Reading a nanobody interface on ribonuclease VapC, substitution by substitution

The site on ribonuclease VapC from a Chloroflexota bacterium posed a mixed chemical problem. Leucines and aromatic rings lay among acidic and basic side chains, on helices and the loops between them, so a binder had to cover nonpolar surface while accommodating charges of both signs.

Target sequence: MPVFLDTNIILRHLLRDDEEKAYRCKDFLSQLEQAKIKARTSDIVIHEVVFVLERTYRQPKAEIRDLLLPIILFPGLILPGKRQYARAFDLYVGKNISFADASNAALMERLNITEVVSYDLHFDRIEGLKRIEP

Starting nanobody (VHH): QVQLQESGGGLVQAGGSLRLSCAASGNLANINYMGWYRQAPGKERELVAGINRDGDTNYADSVKGRFTISRDNAKNTVYLQMNSLKPEDTAVYYCAVLRREYGVFPYLRTYWGQGTQVTVSS

Backbone model:
Amino acid sequence: MPVFLDTNIILRHLLRDDEEKAYRCKDFLSQLEQAKIKARTSDIVIHEVVFVLERTYRQPKAEIRDLLLPIILFPGLILPGKRQYARAFDLYVGKNISFADASNAALMERLNITEVVSYDLHFDRIEGLKRIEP
Amino acid sequence: QVQLQESGGGLVQAGGSLRLSCAASGNLANINYMGWYRQAPGKERELVAGINRDGDTNYADSVKGRFTISRDNAKNTVYLQMNSLKPEDTAVYYCAVLRREYGVFPYLRTYWGQGTQVTVSS
């Protein structure tokens, strides 16, 4: 039974605000990268990491992608549909839209959904999508 | 290596003001965020305020409206103006910078100052 990887393990490694804990978190993540262990995580954890890096630490979207996408793709990290995050980050960085909108757009592409009901004008920036107001 | 020199701490009465300064030196490449943390006795260190290269700021809810962070890029110095101080603001205040580090696991390394004591008497 795999363990669950929580947000703070990723953030402790990425931010290294506590050197001792950061070292332990890096060691754990390294085992996931090497597939020595398995851990499950959730889309909520991924989005929380992005939120903290973007809003609290005001990091550029491309830096967030470069910091987080490699971790998402570790062979030992179990997250259904995780490969779509490469596309979500492409949209997040390239279209300068929220990570939530980028993630939903990547999902719509995977599901062949081309119309979105939304008041959010940011969807108009995404080619192939038609925004419909209710 | 990044070296951080804090100044401006001290003892102040409740309702008073202090201004903290932090000068950064050394290898300043790839520093995209500077900020202030504080640690009261028996508590974990917490982020108080931060500022990025573009001037975007973030504040802890407990200090919004009372504290202002600013940055002088020419001097590589960050300031924390603390107004309307409360006894609950008593803590050691640490300057921090986040520098992008590259390698097998890219990350943002936090470099810390030595800390400066702020004591707010009632």
């Amino acid at each position: 039974m795999p363990v669950f990887l929580d947000t703070n393990i990723i953030l402790r490694h990425l931010l290294r605000d506590d050197e001792e804990k950061a070292y332990r978190c890096k060691d754990f993540l390294s085992q996931l990268e090497q597939a020595k262990i398995k851990a499950r995580t959730s889309d909520i954890v991924i989005h929380e990491v992005v939120f903290v890096l973007e809003r609290t630490y005001r990091q550029p979207k491309a830096e967030i992608r470069d910091l987080l996408l490699p971790i998402i793709l570790f062979p030992g990290l179990i997250l259904p549909g995780k490969r779509q995050y490469a596309r979500a980050f492409d949209l997040y960085v390239g279209k300068n839209i929220s990570f939530a909108d980028a993630s939903n757009a990547a999902l719509m592409e995977r599901l062949n959904i081309t119309e979105v009901v939304s008041y959010d004008l940011h969807f108009d920036r995404i080619e192939g999508l038609k925004r419909i107001e209710p | 290596q990044v070296q951080l020199q804090e100044s401006g701490g001290g003892l102040v009465q409740a309702g008073g003001s202090l201004r903290l300064s932090c000068a950064a030196s050394g290898n300043l490449a790839n520093i995209n965020y500077m900020g202030w943390y504080r640690q009261a006795p028996g508590k974990e260190r917490e982020l108080v305020a931060g500022i990025n290269r573009d001037g975007d700021t973030n504040y802890a809810d407990s200090v919004k409206g009372r504290f202002t962070i600013s940055r002088d890029n020419a001097k590589n110095t960050v300031y924390l103006q603390m107004n309307s101080l409360k006894p609950e603001d008593t803590a050691v205040y640490y300057c921090a910078v986040l520098r992008r580090e590259y390698g097998v696991f890219p990350y943002l390394r936090t470099y810390w100052g030595q800390g400066t004591q702020v004591t707010v008497s009632s």

All structures and outcomes here were computed rather than measured, with each sequence change judged from a prediction of the interface. Numbering runs sequentially along each chain and follows no antibody scheme.

In the starting model, the binder's CDR1, CDR2 and framework Tyr37 gathered around target Thr56, Tyr57 and Arg58. CDR3 reached across target residues 13 to 16 and the neighbouring helices. Every substitution below was made in the nanobody, and each step was compared with the running best.

1. The first step was p.Asn32Lys/p.Leu98Glu. Asn32 in CDR1 only grazed target Gln59, while Leu98 in CDR3 rested against target Tyr57. The pair was predicted to be strongly deleterious and was dropped. No reliable pose emerged. A carboxylate may have been a poor replacement for a leucine against an aromatic ring, but the lysine could also have contributed.

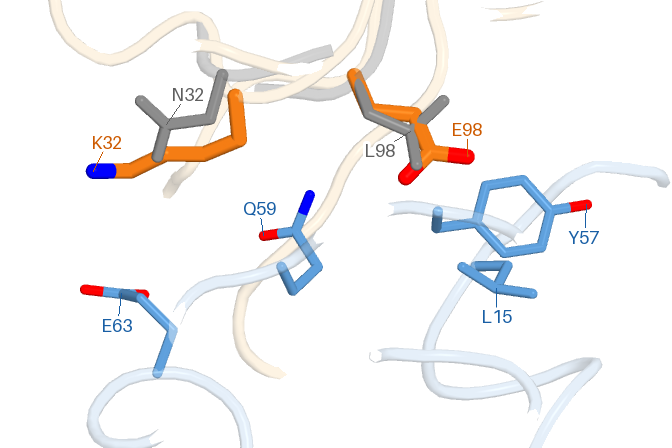
Binder p.Asn32Lys/p.Leu98Glu laid onto the earlier pose near target Leu15, Tyr57, Gln59 and Glu63, with old side chains gray, new ones orange and target residues blue. Here and below, any dashes link polar atoms that lie close in one sampled model; the text goes by what most predictions agree on, which may be fewer bonds.

2. In p.Tyr33Phe/p.Phe105Trp, two aromatics changed. Tyr33 in CDR1 had hydrogen-bonded to the backbone of target Thr56 and packed against Tyr57 and Arg58. Phe105 in CDR3 had touched target His13, Lys26, Leu29, Ser30, Glu33 and Phe74. Predicted to be beneficial, the pair became the running best. Phe33 kept the packing without the hydrogen bond, and Trp105 kept all its neighbours while adding a hydrogen bond to Glu33. The larger indole may have filled that patch better, though the credit could not be divided.

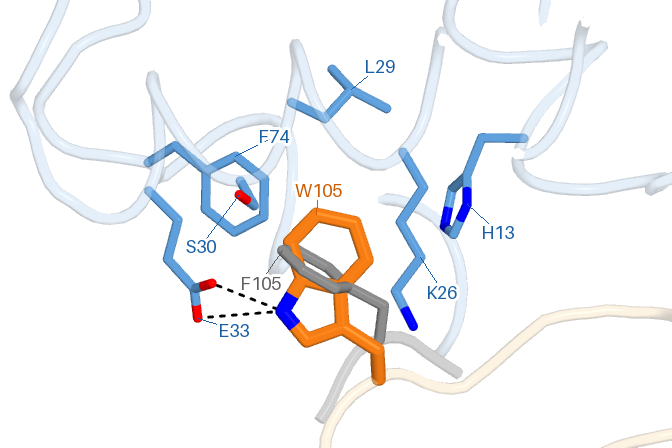
Binder p.Phe105Trp among target His13, Lys26, Leu29, Ser30, Glu33 and Phe74.

3. Next came p.Tyr107Asn, at a CDR3 ring lying against target His13, Leu14 and Arg16. This was predicted to be beneficial and was carried forward. Asn107 retained Leu14 and Arg16 but not His13. Binder Phe33 also lost target Arg58, and Trp105 its hydrogen bond to Glu33. These losses did not explain the gain; perhaps a smaller side chain let the loop settle more easily.

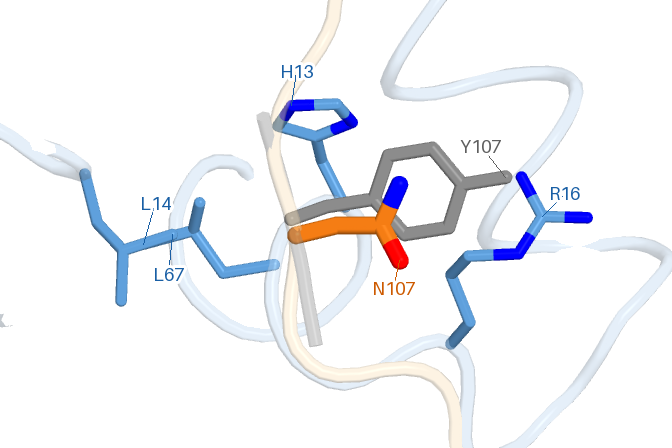
Binder p.Tyr107Asn beside target His13, Leu14, Arg16 and Leu67.

4. The substitution p.Trp105Tyr replaced the indole contacting target His13, Lys26, Leu29, Ser30 and Phe74. The prediction was neutral, so tryptophan stayed. Tyr105 gave up His13 and Leu29 but packed against and hydrogen-bonded to Glu33, while binder Leu108 lost touch with target Leu15. The gains and losses plausibly cancelled.

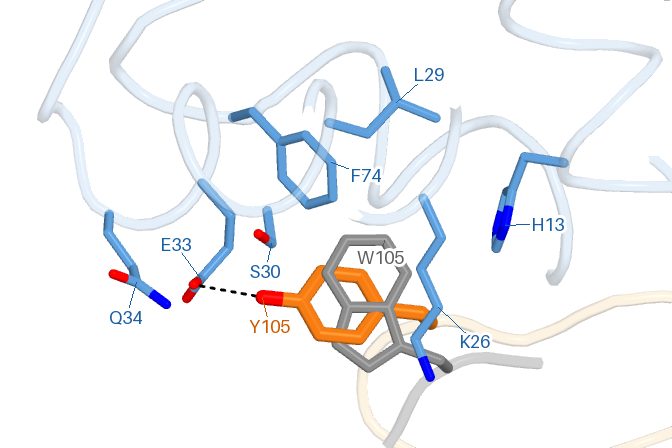
Binder p.Trp105Tyr with target His13, Lys26, Leu29, Ser30, Glu33, Gln34 and Phe74.

5. With p.Phe33Tyr/p.Trp105Phe, the starting aromatics returned alongside Asn107. Phe33 had been lying on target Tyr57, and Trp105 on the patch around Leu29 and Phe74. The reversal was predicted to be deleterious and was discarded. Tyr33 regained its hydrogen bond to the target's Thr56 backbone, and Phe105 covered the same patch plus Glu33. A longer contact list evidently did not mean a better fit, and the result agreed with step 2.

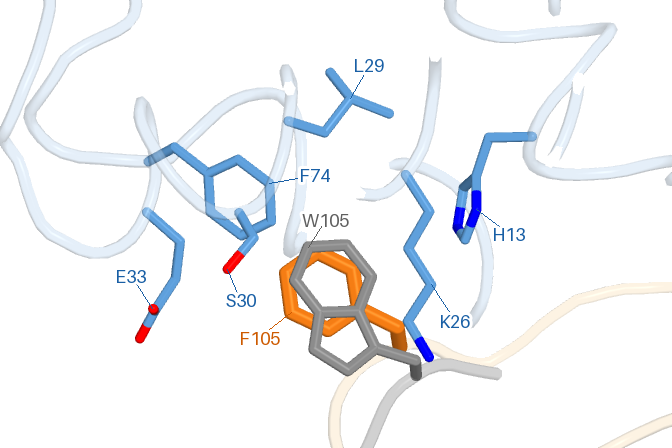
Binder p.Trp105Phe against target His13, Lys26, Leu29, Ser30, Glu33 and Phe74.

6. At CDR3 Tyr102, which just brushed target Glu63, p.Tyr102Phe removed the hydroxyl. It was predicted to be neutral and was not kept. Phe102 had no persistent target contact, suggesting that the hydroxyl had contributed little.

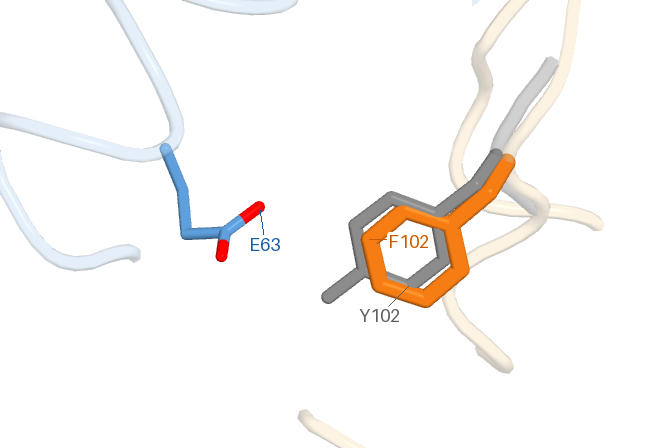
Binder p.Tyr102Phe near target Glu63.

7. Leu108 in CDR3 made a backbone-to-backbone hydrogen bond with target Leu14 and nestled against Leu15, Gln59 and Leu67. Its substitution, p.Leu108Gln, was predicted to be severely deleterious and was rejected. The model could no longer place the binder confidently. Glutamine could in principle make the same backbone bond, so the likelier trouble was a polar amide between the target's leucines.

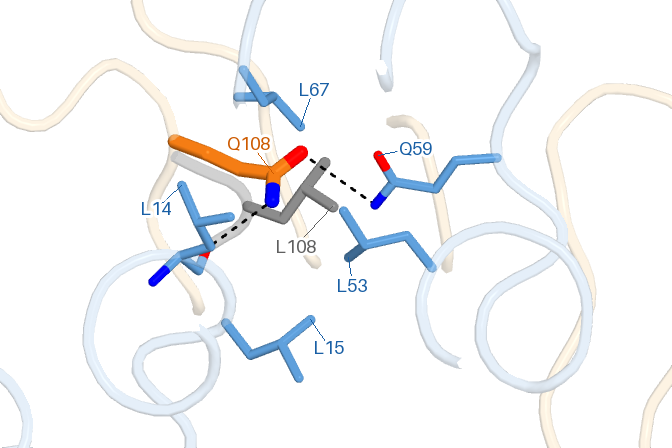
Binder p.Leu108Gln with target Leu14, Leu15, Leu53, Gln59 and Leu67.

8. The step p.Asn32Ile/p.Arg100Gly altered Asn32, in glancing contact with target Gln59 and Glu63, and CDR3 Arg100, which formed a salt bridge with Glu63 and lay against Leu67. A strongly deleterious effect was predicted, and neither was retained. There was no dependable pose to inspect. Glycine would have removed both charge pairing and packing and might have loosened the loop, although a cost from Ile32 could not be excluded.

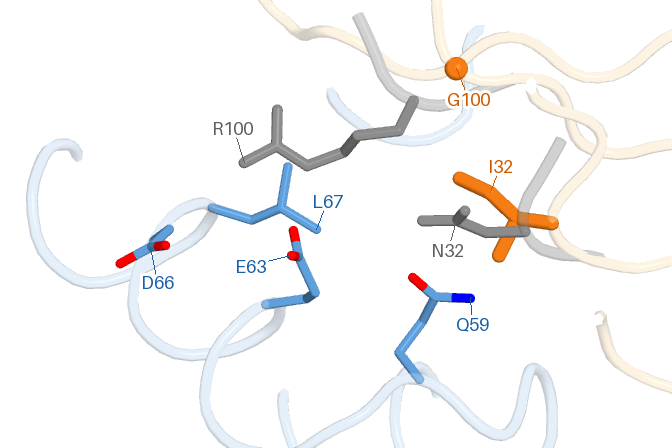
Binder p.Asn32Ile/p.Arg100Gly near target Gln59, Glu63, Asp66 and Leu67.

9. A single substitution, p.Leu98Gln, revisited the leucine on target Tyr57. It was predicted to be highly deleterious and was set aside. As in step 1, no convincing pose formed. Since even an uncharged polar residue did this alone, the position probably needed nonpolar packing.

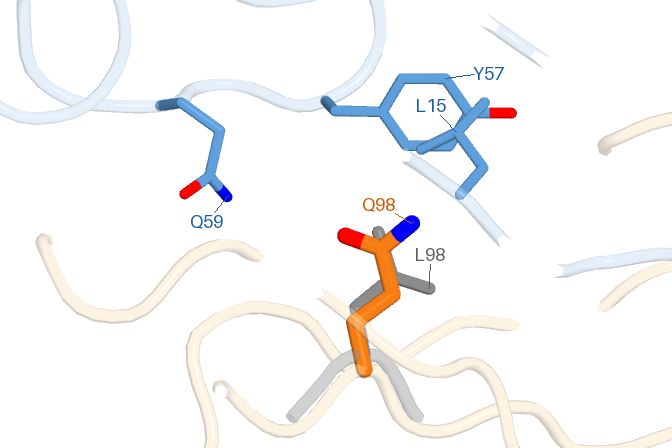
Binder p.Leu98Gln laid onto the earlier pose by target Leu15, Tyr57 and Gln59.

10. In p.Phe33Met, a flexible thioether replaced the ring touching target Tyr57. The change was predicted to be deleterious, leaving Phe33 in place. Methionine still reached Tyr57, so the difference may have lain in how well a flat, rigid ring fitted there.

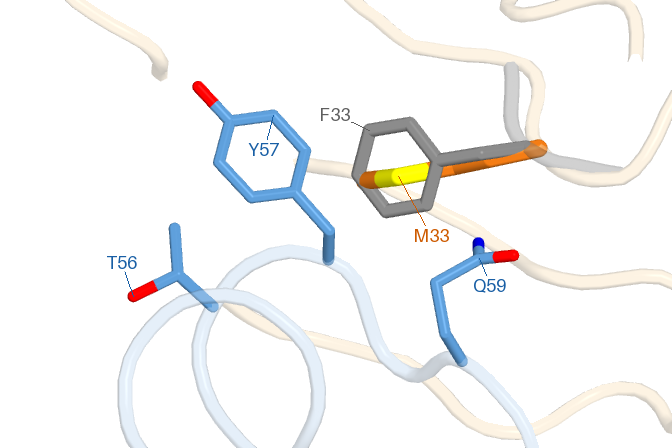
Binder p.Phe33Met beside target Thr56, Tyr57 and Gln59.

11. The pair p.Leu28Thr/p.Val104Arg changed a CDR1 and a CDR3 residue, neither in steady contact with the target. It was predicted to be beneficial, and both entered the running best. Thr28 still made no lasting contact, whereas Arg104 formed a salt bridge with target Glu33. That new charge pair was the likelier cause, though it was not tested alone.

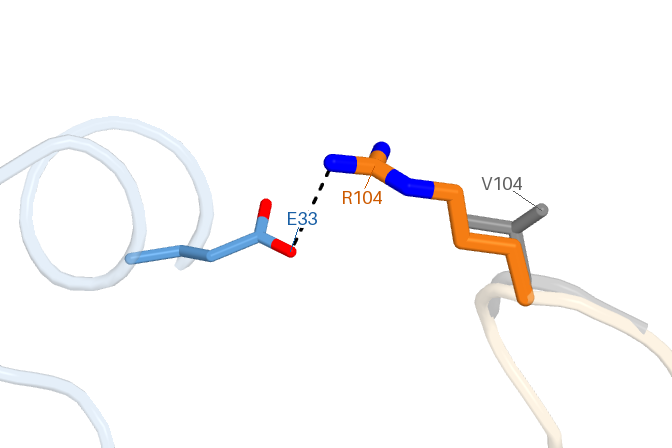
Binder p.Val104Arg with target Glu33.

12. For p.Leu108Glu/p.Thr110Val, the residues replaced were Leu108, with its contacts as in step 7, and CDR3 Thr110. The threonine hydrogen-bonded to the backbone of target Leu15 through both main chain and side chain, and touched Asp17. The prediction was strongly deleterious, and the pair was dropped. The binder adopted a different pose, with Glu108 forming salt bridges to target Arg16 and Lys26 and Val110 out of steady contact. Those bridges apparently could not replace the leucine packing and backbone pairing.

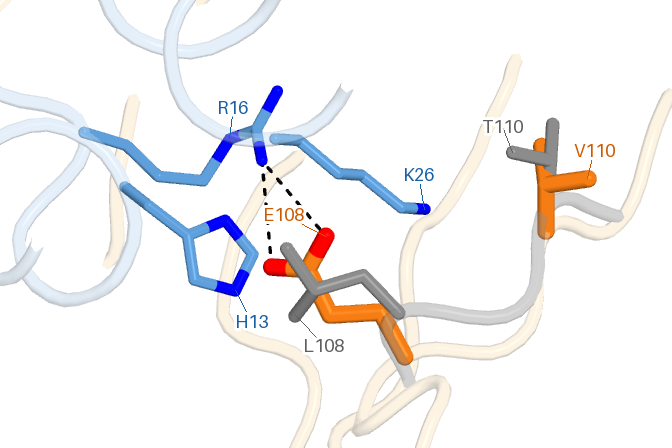
Binder p.Leu108Glu/p.Thr110Val near target His13, Arg16 and Lys26, with the old binder laid onto the new pose.

13. The step p.Phe33Tyr/p.Thr110Leu involved the ring on target Tyr57 and the threonine bonded to target Leu15. Together they were predicted to be sharply deleterious and were not kept. Tyr33 packed against Tyr57 and Arg58. Leu110 preserved the main-chain bond but lost the side-chain bond and the Asp17 contact. Binder Trp112 also lost its hydrogen bond to target Asp17, and binder Asp56 its contact with Arg58, despite new contacts from binder Leu98 and Trp105. The missing threonine hydroxyl was a plausible cause, but Tyr33 had also featured in the deleterious step 5.

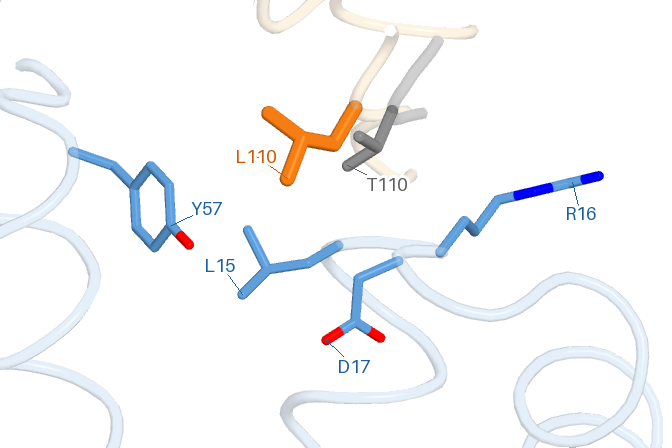
Binder p.Thr110Leu with target Leu15, Arg16, Asp17 and Tyr57.

14. In CDR2, p.Asp56Gly removed a side chain that leaned on target Arg58. This was predicted to be neutral, and aspartate remained. Gly56 scarcely reached the arginine, but binder Asn58 moved into contact with it, perhaps compensating. The aspartate had shown no salt bridge to lose.

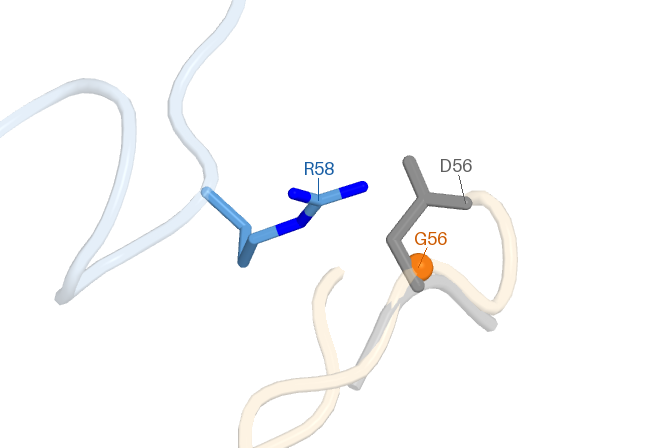
Binder p.Asp56Gly next to target Arg58.

15. With p.Trp105Gly, the indole spanning target His13, Lys26, Leu29, Ser30 and Phe74 was removed entirely. The step was predicted to be deleterious and was rejected. Gly105 only skimmed His13, and binder Arg104 lost its salt bridge to Glu33. The ring probably both covered the patch and helped position its neighbour.

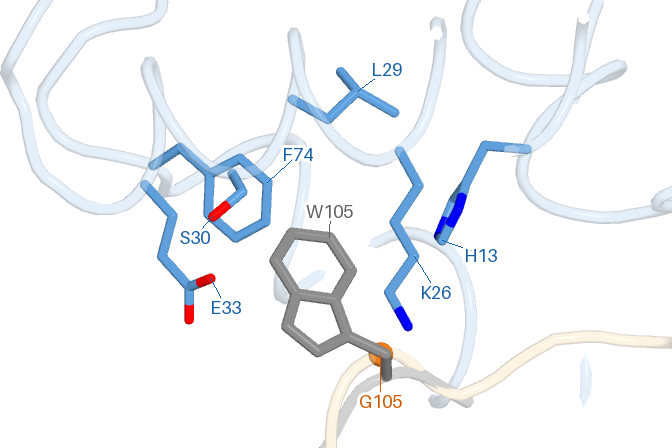
Binder p.Trp105Gly facing target His13, Lys26, Leu29, Ser30, Glu33 and Phe74.

16. The substitutions p.Arg100Gln/p.Asn107Arg replaced the arginine contacting target Glu63 and Leu67 and the asparagine against target Leu14 and Arg16. A deleterious effect was predicted, so the running best stood. Gln100 hardly met Glu63. Arg107 added hydrogen bonds and packing with His13 but brought positive charge close to target Arg16 and Lys26. Binder Glu101 gained a salt bridge to Arg16, and Trp105 a contact with Glu33. The lost Glu63 bridge, the repulsion or both may have outweighed these gains.

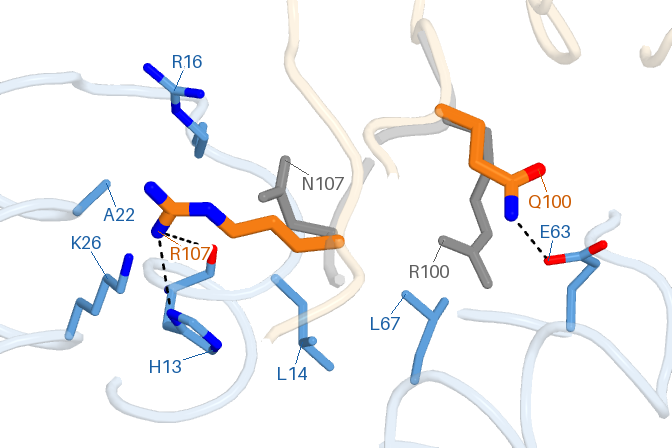
Binder p.Arg100Gln/p.Asn107Arg among target His13, Leu14, Arg16, Ala22, Lys26, Glu63 and Leu67.

The overall best was the design from step 11, carrying p.Leu28Thr/p.Tyr33Phe/p.Val104Arg/p.Phe105Trp/p.Tyr107Asn. It was predicted to be far better than the start, with a confidently modelled interface.

Final nanobody: QVQLQESGGGLVQAGGSLRLSCAASGNTANINFMGWYRQAPGKERELVAGINRDGDTNYADSVKGRFTISRDNAKNTVYLQMNSLKPEDTAVYYCAVLRREYGRWPNLRTYWGQGTQVTVSS

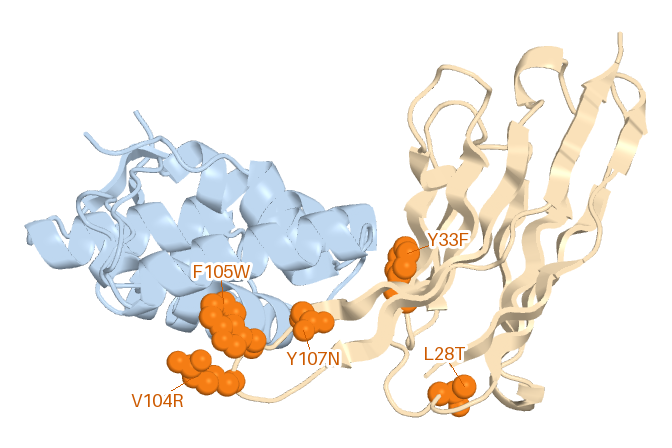
The final complex, target pale blue and binder pale orange, with side chains that differ from the start as orange spheres.

For this target, the predictions favored a nonpolar core. Binder Leu98 on target Tyr57 and Leu108 against target Leu15 and Leu67 were the clearest requirements, since glutamine at either was very costly. Binder position 33 preferred phenylalanine to methionine. Position 105 wanted a large aromatic over the target's Lys26 and Phe74 patch, with tryptophan and tyrosine about equal, and position 107 did better with asparagine than tyrosine.

Around that core, the predictions favored binder Arg100 and Arg104 facing target Glu63 and Glu33, and Thr110 bonding to the target's Leu15 backbone, although those three were only changed in pairs. Binder positions 56 and 102 tolerated the substitutions tried. The models argued against polar or charged residues at the two core leucines and against stripping the ring from 105. More tentatively, they disfavored a nonpolar residue at 110 and a positive charge at 107, close to target Arg16 and Lys26.